# Antibody recognition of a bacterial dodecin

Dodecin is a small bacterial protein that assembles into twelve-subunit shells. The site considered here covers one face of its helix, the neighboring β-strands and the loop that follows the helix.

Target sequence: MVEKTIELTGTSTSSIEEAVNVAIGRAAVTIQNLRRFRVKEIRGVVENGVVSQWHVTIDLSFVVSERVHE

Starting antibody Fv: VH: EVQLLESGGGVVQPGGSLRLSCAASGFTSDISRDNWVRQAPGRGLEWVSAIFSLTGSTYYADSVKGRFTISRDNSKNTLYLQMNSLRAEDTAVYYCAKHVLLFGPGGSPTLIWYWGQGTLVTVSS VL: DIVMTQSPLSLPVTPGEPASISCRSSQSLLLVPGLTLLDWYLQKPGQSPQLLIYLVSNRFSGVPDRFSGSGSGTDFTLKISRVEAEDVGVYYCMQDLQLPVTFGQGTRLEIK

Here is the predicted structure of the unmutated complex.
């Protein structure tokens, strides 16, 4: 069993949580067996004195089988 | 430049077999779900099969399950569809379609479908 | 399987006029808040499908801003604010929430 990791950045105008879930959800379309994530960085855009967008960078881990299934 | 080029289509009798190939080039990401999608003459689009590039897991539409086998050769960057026990209703243009996870500025993921030009399979007696 | 139902199936339009295509899914296409897995494709005569709108409302690179997508849950709309001759073809909605990937029946847009 091999676990691999990729780095992704999710964005949201609403919340840090949504940014993370959107990034993971987009990866799930092409990557199976997603297991865990780690937040690496949280950034935001400020407009008119408020946060207008969240940018959350994560490491996302998934399992790749060492054996090819039929 | 991204390219998908299908080949292997032709005319075959019912019960026959064909193997379709799709050569991929110019892709910067190997994270994808590779698909075959078909379109019968004058009809809409029907998803046929997929293989996930990283896990090798395969999936099939019920209409082809047990008769078709999707596979990849990573060394040749080529997707295959082995079609056995062909029927008249399998007559269609077969598109190779890659659903690729791309990383844009700042690492933002984007999901893009790329389509080949198609290869015609005709099943007739 | 998620059934995708488009209306109308045939759409004759006068050039310069707006067009609207509806797509309904048999179940919600929402994966998580902020992510709904519904795309729109255009298949021009003699060509393969090309991506037009992804994830409900995002225009793909090079797609004119006269195209817009909207909707949520099970009901989605593609709008063309002013139809041009180059817009002729068959429009498909597509869900990718679960396998099998399923398409609407297609809407043939024609200039009348």
């Amino acid at each position: 069993m091999v676990e691999k990791t990729i780095e992704l950045t999710g964005t949201s105008t609403s919340s840090i949580e949504e940014a993370v879930n959107v990034a993971i959800g987009r990866a799930a379309v092409t990557i199976q067996n997603l297991r865990r994530f780690r937040v690496k960085e949280i950034r935001g855009v400020v407009e008119n004195g408020v946060v207008s967008q969240w940018h959350v960078t994560i490491d996302l881990s998934f399992v790749v089988s060492e054996r090819v299934h039929e | 430049e991204v390219q998908l080029l299908e080949s292997g289509g032709g005319v075959v009798q019912p019960g026959g077999s064909l193997r379709l190939s799709c050569a991929a080039s110019g892709f910067t990401s190997d994270i994808s779900r590779d698909n075959w999608v078909r379109q019968a003459p004058g009809r809409g689009l029907e998803w046929v099969s997929a293989i996930f590039s990283l896990t090798g897991s395969t999936y099939y539409a019920d209409s082809v399950k047990g008769r078709f086998t999707i596979s990849r050769d990573n060394s040749k960057n080529t997707l295959y569809l082995q079609m056995n026990s062909l029927r008249a209703e399998d007559t269609a243009v077969y598109y190779c379609a890659k659903h690729v996870l791309l990383f844009g500025p700042g690492g933002s993921p984007t999901l893009i479908w790329y389509w080949g030009q198609g290869t015609l399979v005709t099943v007739s007696s | 399987d998620i059934v995708m139902t488009q209306s109308p199936l045939s759409l004759p339009v006068t050039p310069g006029e707006p067009a609207s295509i509806s797509c309904r899914s048999s179940q919600s296409l929402l994966l998580v808040p902020g992510l709904t897995l519904l795309d729109w494709y255009l298949q021009k005569p003699g060509q393969s499908p090309q991506l037009l709108i992804y994830l409900v409302s995002n225009r793909f690179s090079g797609v004119p801003d006269r195209f817009s997508g909207s909707g949520s849950g099970t009901d989605f709309t593609l709008k063309i604010s002013r139809v041009e001759a180059e817009d002729v073809g068959v429009y498909y909605c597509m869900q990718d929430l679960q396998l099998p990937v399923t398409f609407g029946q297609g809407t043939r847009l024609e200039i009348k």

All structures here are computed, and every verdict on binding comes from a predicted score for the interface, not from measurement. Residues are numbered sequentially along each chain, without a standard antibody scheme.

In the starting model, heavy-chain CDR-H3 reaches across the target's helix to the strand at Leu8 and Thr9. CDR-H1 and CDR-H2 meet target residues Val29 to Gln32, while light-chain CDR-L1 lies along the helix. Each mutant is made from, and compared with, the best design so far, called the template.

## Heavy-chain Leu101Tyr + light-chain Asp96Asn

This pair is predicted to be tolerated, with no clear gain, and the template stands. In CDR-H3, Leu101 rests against the target's Ala27 and Thr30; tyrosine keeps Ala27 but trades Thr30 for Leu8. Light-chain residue 96 only grazes target Val29 in either form. Heavy-chain Arg33 and Gly107 lose hydrogen bonds to the target backbone, which may offset anything the ring adds.

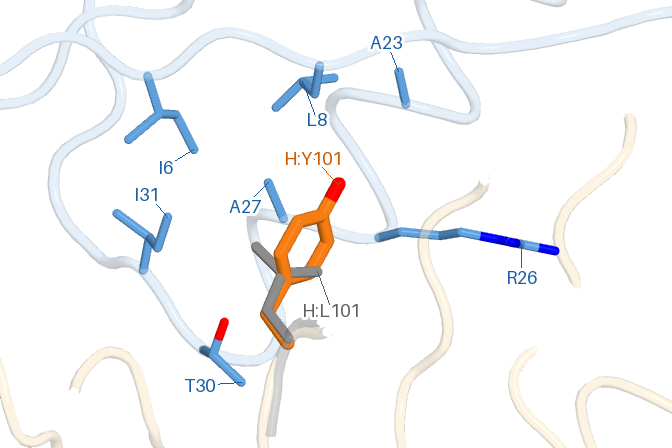
Heavy-chain Leu101Tyr, with the old side chain in gray, the new one in orange and target residues, including Leu8, Ala27 and Thr30, in blue. Here and below, any dashes link polar atoms that lie close in one sampled model; only those that persist from model to model count as bonds in the text.

## Heavy-chain His99Val + Ser108Glu

The mutant ranks better and becomes the template. Both CDR-H3 positions start with only glancing contacts. Valine now sits against target Val29, a natural nonpolar match, and glutamate reaches further than serine to lie against target Thr11 and hydrogen-bond with it. Either or both could account for the gain.

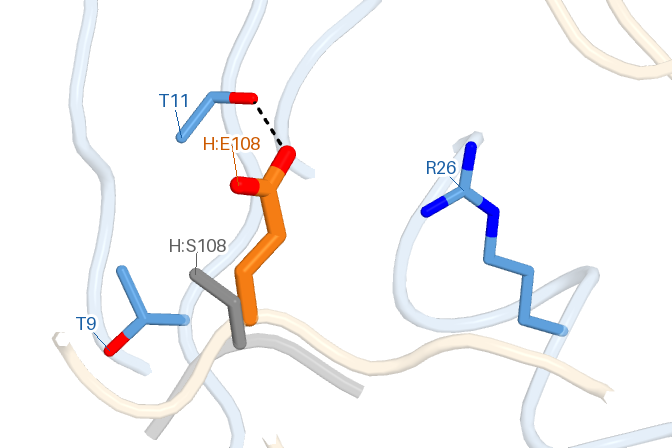
Heavy-chain Ser108Glu with target Thr9, Thr11 and Arg26.

## Heavy-chain Ile31Tyr + Thr55Ser

Together these substitutions are predicted to stabilize the complex, and both are carried forward. In CDR-H1, isoleucine touches the target's Ile6 and Ile31. Tyrosine keeps both, extends to Phe62 and forms a hydrogen bond from its backbone to target Thr30. In CDR-H2, serine adds a hydrogen bond to the contact that threonine makes with target Gln32. Some neighboring packing is lost, but fuller coverage of a hydrophobic patch and the added bonds plausibly outweigh it.

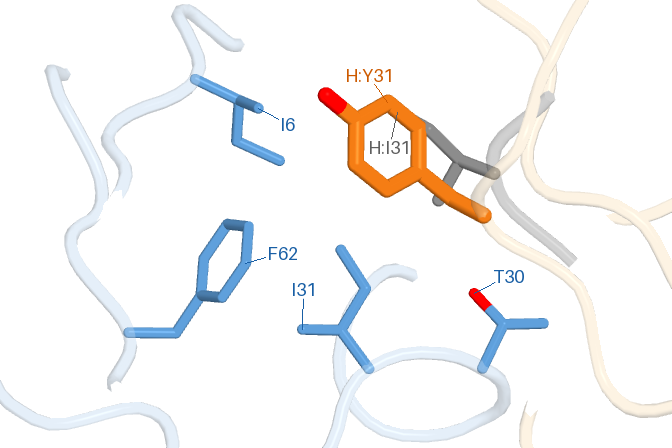
Heavy-chain Ile31Tyr with target Ile6, Thr30, Ile31 and Phe62.

## Heavy-chain Leu111Lys

This mutant is predicted to bind more weakly and is set aside. Leu111, in CDR-H3, spans the target's Arg26 and Val29, whereas lysine retains only Val29. Heavy-chain Tyr31 also loses its bond to target Thr30. A branched hydrocarbon probably suits this stretch of helix because it can lie against both valine and the aliphatic stem of arginine, while lysine brings a like charge toward that arginine.

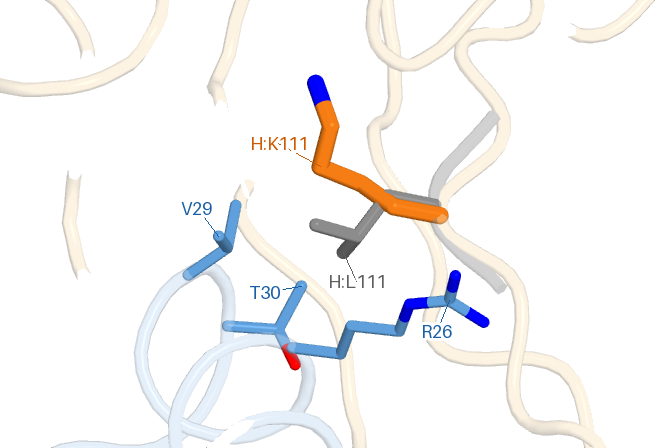
Heavy-chain Leu111Lys with target Arg26, Val29 and Thr30.

## Heavy-chain Leu101Phe + Leu111Asp

The combination is inferior by the score and is not kept. Phenylalanine broadens the contact at 101 from the target's Arg26 and Ala27 to include Ile6, Leu8, Thr30 and Ile31. Aspartate, like lysine, holds Val29 but loses Arg26, despite its complementary charge. Heavy-chain Tyr31 and Gly106 lose backbone hydrogen bonds, and light-chain Leu37 leaves target Val29. The pattern suggests that position 111 needs nonpolar packing more than charge, though phenylalanine may share the blame.

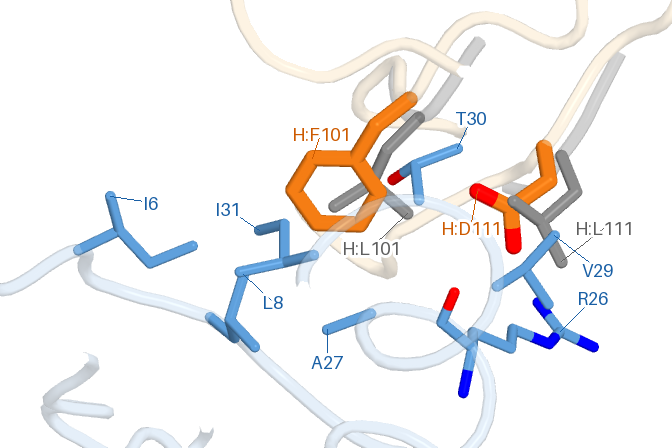
Heavy-chain Leu101Phe + Leu111Asp with target residues including Leu8, Arg26, Val29 and Ile31.

## Heavy-chain Tyr31Ile + light-chain Gly34Asp

These changes are predicted to be damaging, so the template is unchanged. Restoring isoleucine gives up the contact with target Phe62 and the bond to Thr30, although some neighboring packing returns. In CDR-L1, aspartate replaces a glycine that scarcely meets the target and places a negative charge near target Glu18. Lost coverage and repulsion are both plausible causes.

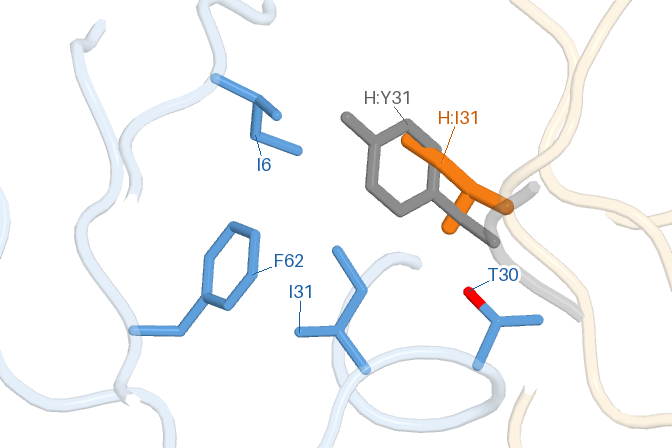
Heavy-chain Tyr31Ile with target Ile6, Thr30, Ile31 and Phe62.

## Heavy-chain Pro109Asn

This substitution is predicted to be advantageous and enters the template. Proline, in CDR-H3, sits between strand and helix against the target's Leu8, Ala23 and Arg26. Asparagine gives up the packing on Arg26 but keeps the other two contacts and the backbone hydrogen bond to Arg26. Its side chain bonds to the backbone of Thr9 and Ala23, and its own backbone pairs with that of Thr9.

Proline has neither a backbone NH nor a polar side chain, so the gain probably comes from satisfying target backbone groups that it cannot. Nearby, heavy-chain Gly106 loses its bond to target Thr9, while Glu108 gains packing against Thr11.

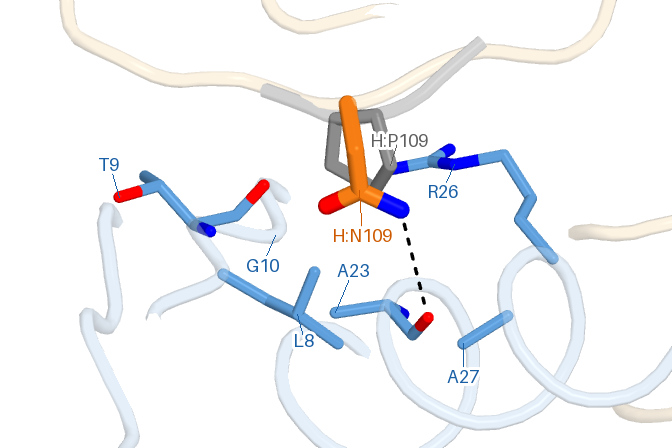
Heavy-chain Pro109Asn with target Leu8, Thr9, Ala23 and Arg26.

## Light-chain Val32Phe

The mutant ranks worse, and valine stays. This CDR-L1 valine lies against the target's Asn21 and Val22. Phenylalanine keeps both and adds Gly25, but light-chain Pro33 loses contact with target Glu18. The ring may be too bulky for the loop to sit as closely along the helix.

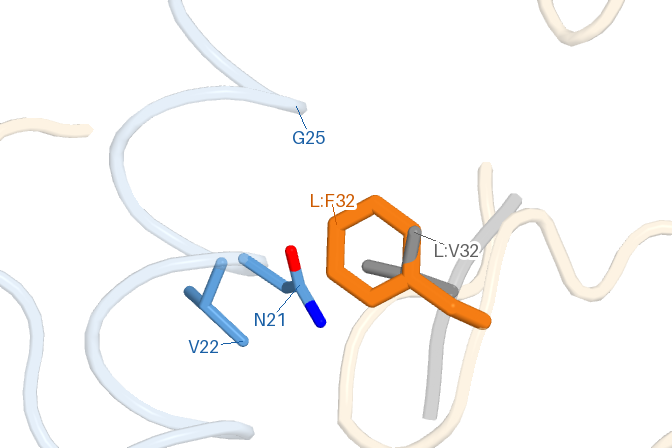
Light-chain Val32Phe with target Asn21, Val22 and Gly25.

## Heavy-chain Leu111Thr + light-chain Pro33Asn

The pair is predicted to destabilize the complex and is dropped. Threonine still touches the target's Arg26 and Val29, and asparagine still touches Glu18, so the contacts do not explain the decline. Threonine offers less nonpolar surface than leucine, and removing proline may loosen CDR-L1.

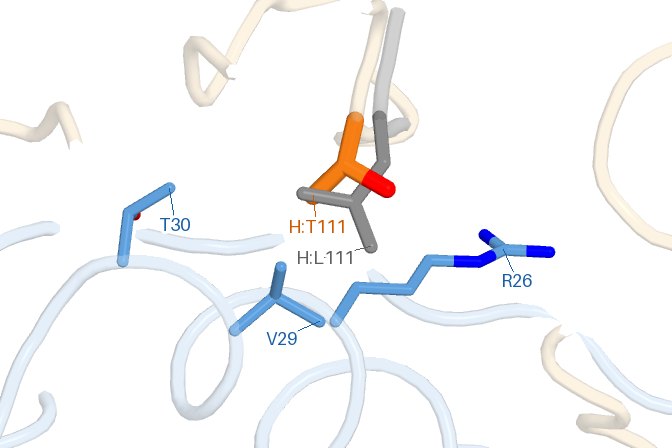
Heavy-chain Leu111Thr with target Arg26, Val29 and Thr30.

## Heavy-chain Ser55Thr + Ser57His

The ranking is essentially unchanged, and both serines remain. Each CDR-H2 position hydrogen-bonds to target Gln32 before and after, and histidine adds some packing against it. The glutamine amide can both donate and accept hydrogen bonds, which may let it accommodate varied polar partners.

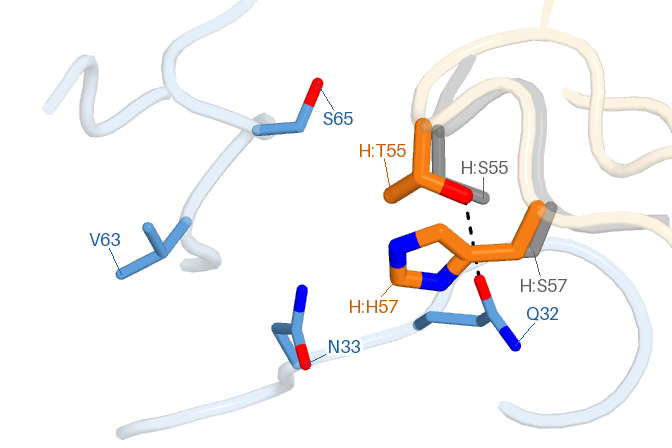
Heavy-chain Ser55Thr + Ser57His with target Gln32, Asn33, Val63 and Ser65.

## Heavy-chain Ser32Asn + Phe103Arg

This mutant is level with the template by the score and does not replace it. Residue 32, in CDR-H1, remains at the fringe of target Thr30. In CDR-H3, arginine exchanges phenylalanine's packing on target Leu8 for a salt bridge with Glu7. Heavy-chain Glu108 gains contacts, while Val99 leaves target Val29 and Asn109 loses its bond to Ala23. The gains and losses appear to cancel.

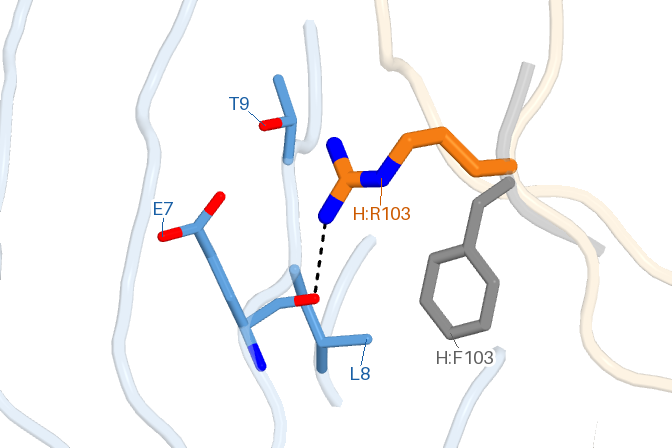
Heavy-chain Phe103Arg with target Glu7, Leu8 and Thr9.

## Light-chain Leu35Lys

Weaker binding is predicted for this mutant, and it goes no further. The CDR-L1 leucine covers the target's Gly25 and Arg26, but lysine keeps only Gly25. Heavy-chain Glu108 loses both its salt bridge with Arg26 and its hold on Thr11, and new hydrogen bonds from Gly106 and Asn109 apparently fail to compensate. As at heavy-chain 111, a positive charge seems a poor replacement for leucine beside this arginine.

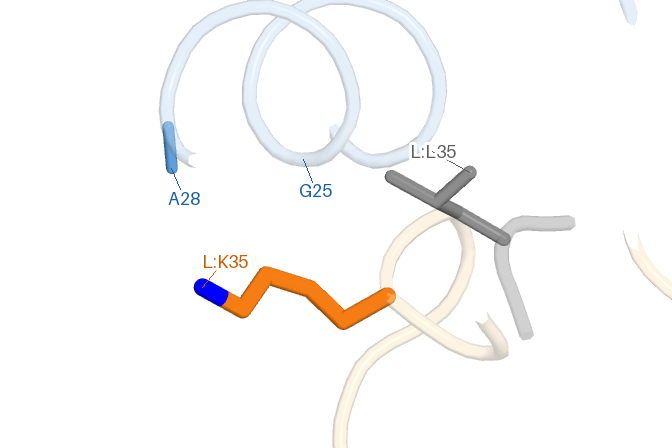
Light-chain Leu35Lys with target Gly25 and Ala28, the old binder superimposed on the new pose.

## Heavy-chain Ser57Thr

The substitution is predicted to be neutral, leaving the template as it is. Threonine preserves serine's hydrogen bond to target Gln32, and its extra methyl group makes no new contact.

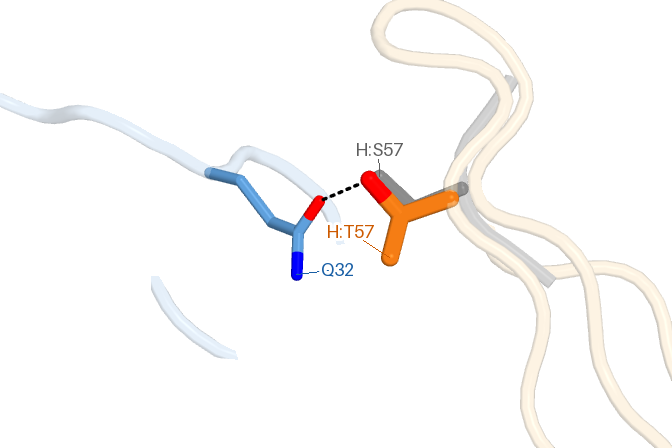
Heavy-chain Ser57Thr with target Gln32.

## Heavy-chain Asn109Ile + light-chain Leu37Gly

This combination ranks worse and is not adopted. Isoleucine fits against the target's Leu8, Ala23 and Arg26 but makes none of asparagine's hydrogen bonds. Glycine removes a CDR-L1 contact with target Val29, and heavy-chain Glu108 lets go of Thr11. A few contacts form elsewhere, but both substitutions remove interactions and either could be responsible.

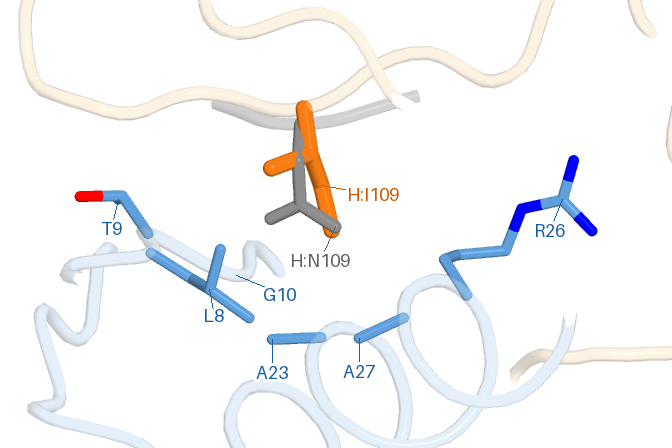
Heavy-chain Asn109Ile with target Leu8, Thr9, Ala23 and Arg26.

## Heavy-chain Ser32Glu + Leu111Gly

The mutant is predicted to bind much more weakly and is discarded. Glutamate, like serine, hardly reaches target Thr30, while glycine abandons both Arg26 and Val29. Heavy-chain Leu101 also loses target Arg26, and Glu108 loses Thr11. Removing leucine is the likelier cause, since it may leave a gap and loosen CDR-H3, but glutamate is not tested alone.

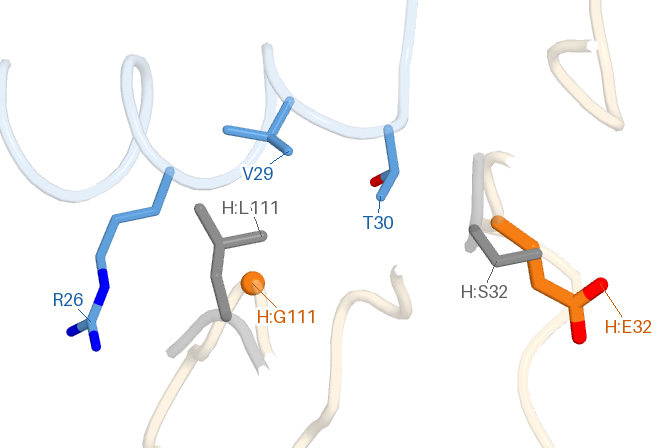
Heavy-chain Ser32Glu + Leu111Gly with target Arg26, Val29 and Thr30.

## Heavy-chain Tyr59Met + Asn109Leu

These substitutions are predicted to be severely damaging, and the template is retained. Methionine loses the hydrogen bond from CDR-H2 Tyr59 to target Gln32 and finds no lasting contact. Leucine packs against the target's Leu8, Ala23 and Arg26 and keeps the backbone bond to Arg26, but forfeits the bonds to Thr9 and Ala23. Although it resembles asparagine in shape, it cannot satisfy those backbone groups. The large decline may reflect losses at both positions.

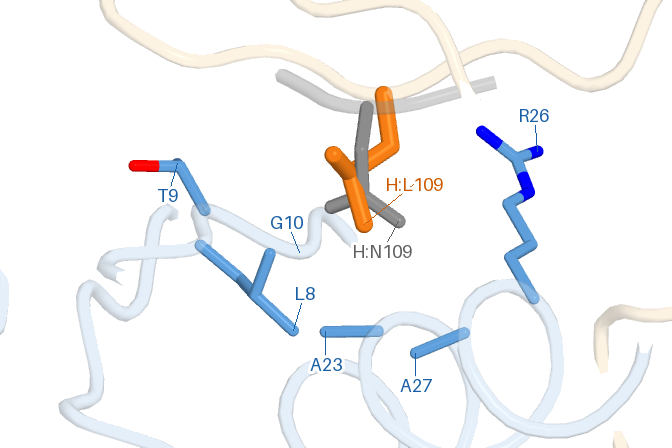
Heavy-chain Asn109Leu with target Leu8, Thr9, Ala23 and Arg26.

## The resulting design

The best design carries heavy-chain Ile31Tyr + Thr55Ser + His99Val + Ser108Glu + Pro109Asn, with the light chain unchanged. It ranks far better than the start, and its interface is predicted with confidence.

Final sequence: VH: EVQLLESGGGVVQPGGSLRLSCAASGFTSDYSRDNWVRQAPGRGLEWVSAIFSLSGSTYYADSVKGRFTISRDNSKNTLYLQMNSLRAEDTAVYYCAKVVLLFGPGGENTLIWYWGQGTLVTVSS VL: DIVMTQSPLSLPVTPGEPASISCRSSQSLLLVPGLTLLDWYLQKPGQSPQLLIYLVSNRFSGVPDRFSGSGSGTDFTLKISRVEAEDVGVYYCMQDLQLPVTFGQGTRLEIK

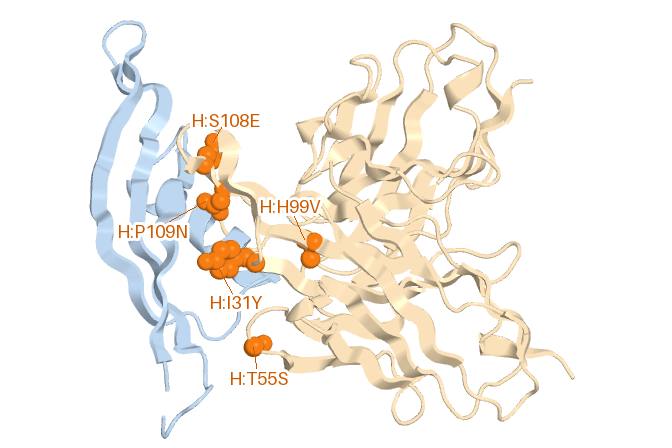
The final complex, with the target in pale blue, the binder in pale orange and side chains that differ from the start as orange spheres.

## What dodecin asks of a binder

Between the target's strand and helix, the predictions favor a small amide that can bond to the backbone of Thr9 and Ala23. Asparagine at heavy-chain 109 is the one gain traced to a single substitution, and designs with proline, isoleucine or leucine there rank lower. Beside it, heavy-chain Glu108 links target Thr11 and Arg26.

Along the helix, the predictions favor moderately sized aliphatic side chains: leucine at heavy-chain 111 and light-chain 35 and 37, and valine at heavy-chain 99 and light-chain 32. Every mutant that replaces heavy-chain Leu111 ranks lower. The patch formed by the target's Ile6, Ile31 and Phe62 appears to suit tyrosine at heavy-chain 31, although that evidence comes from paired substitutions. Target Gln32 is served by hydrogen-bonding residues at heavy-chain 55, 57 and 59, with latitude at the first two.

The predictions argue against lysine in place of the leucines flanking target Arg26 and against an aromatic ring at light-chain 32. Less certainly, they disfavor an acid near target Glu18 and glycine in place of the leucines that cover Val29.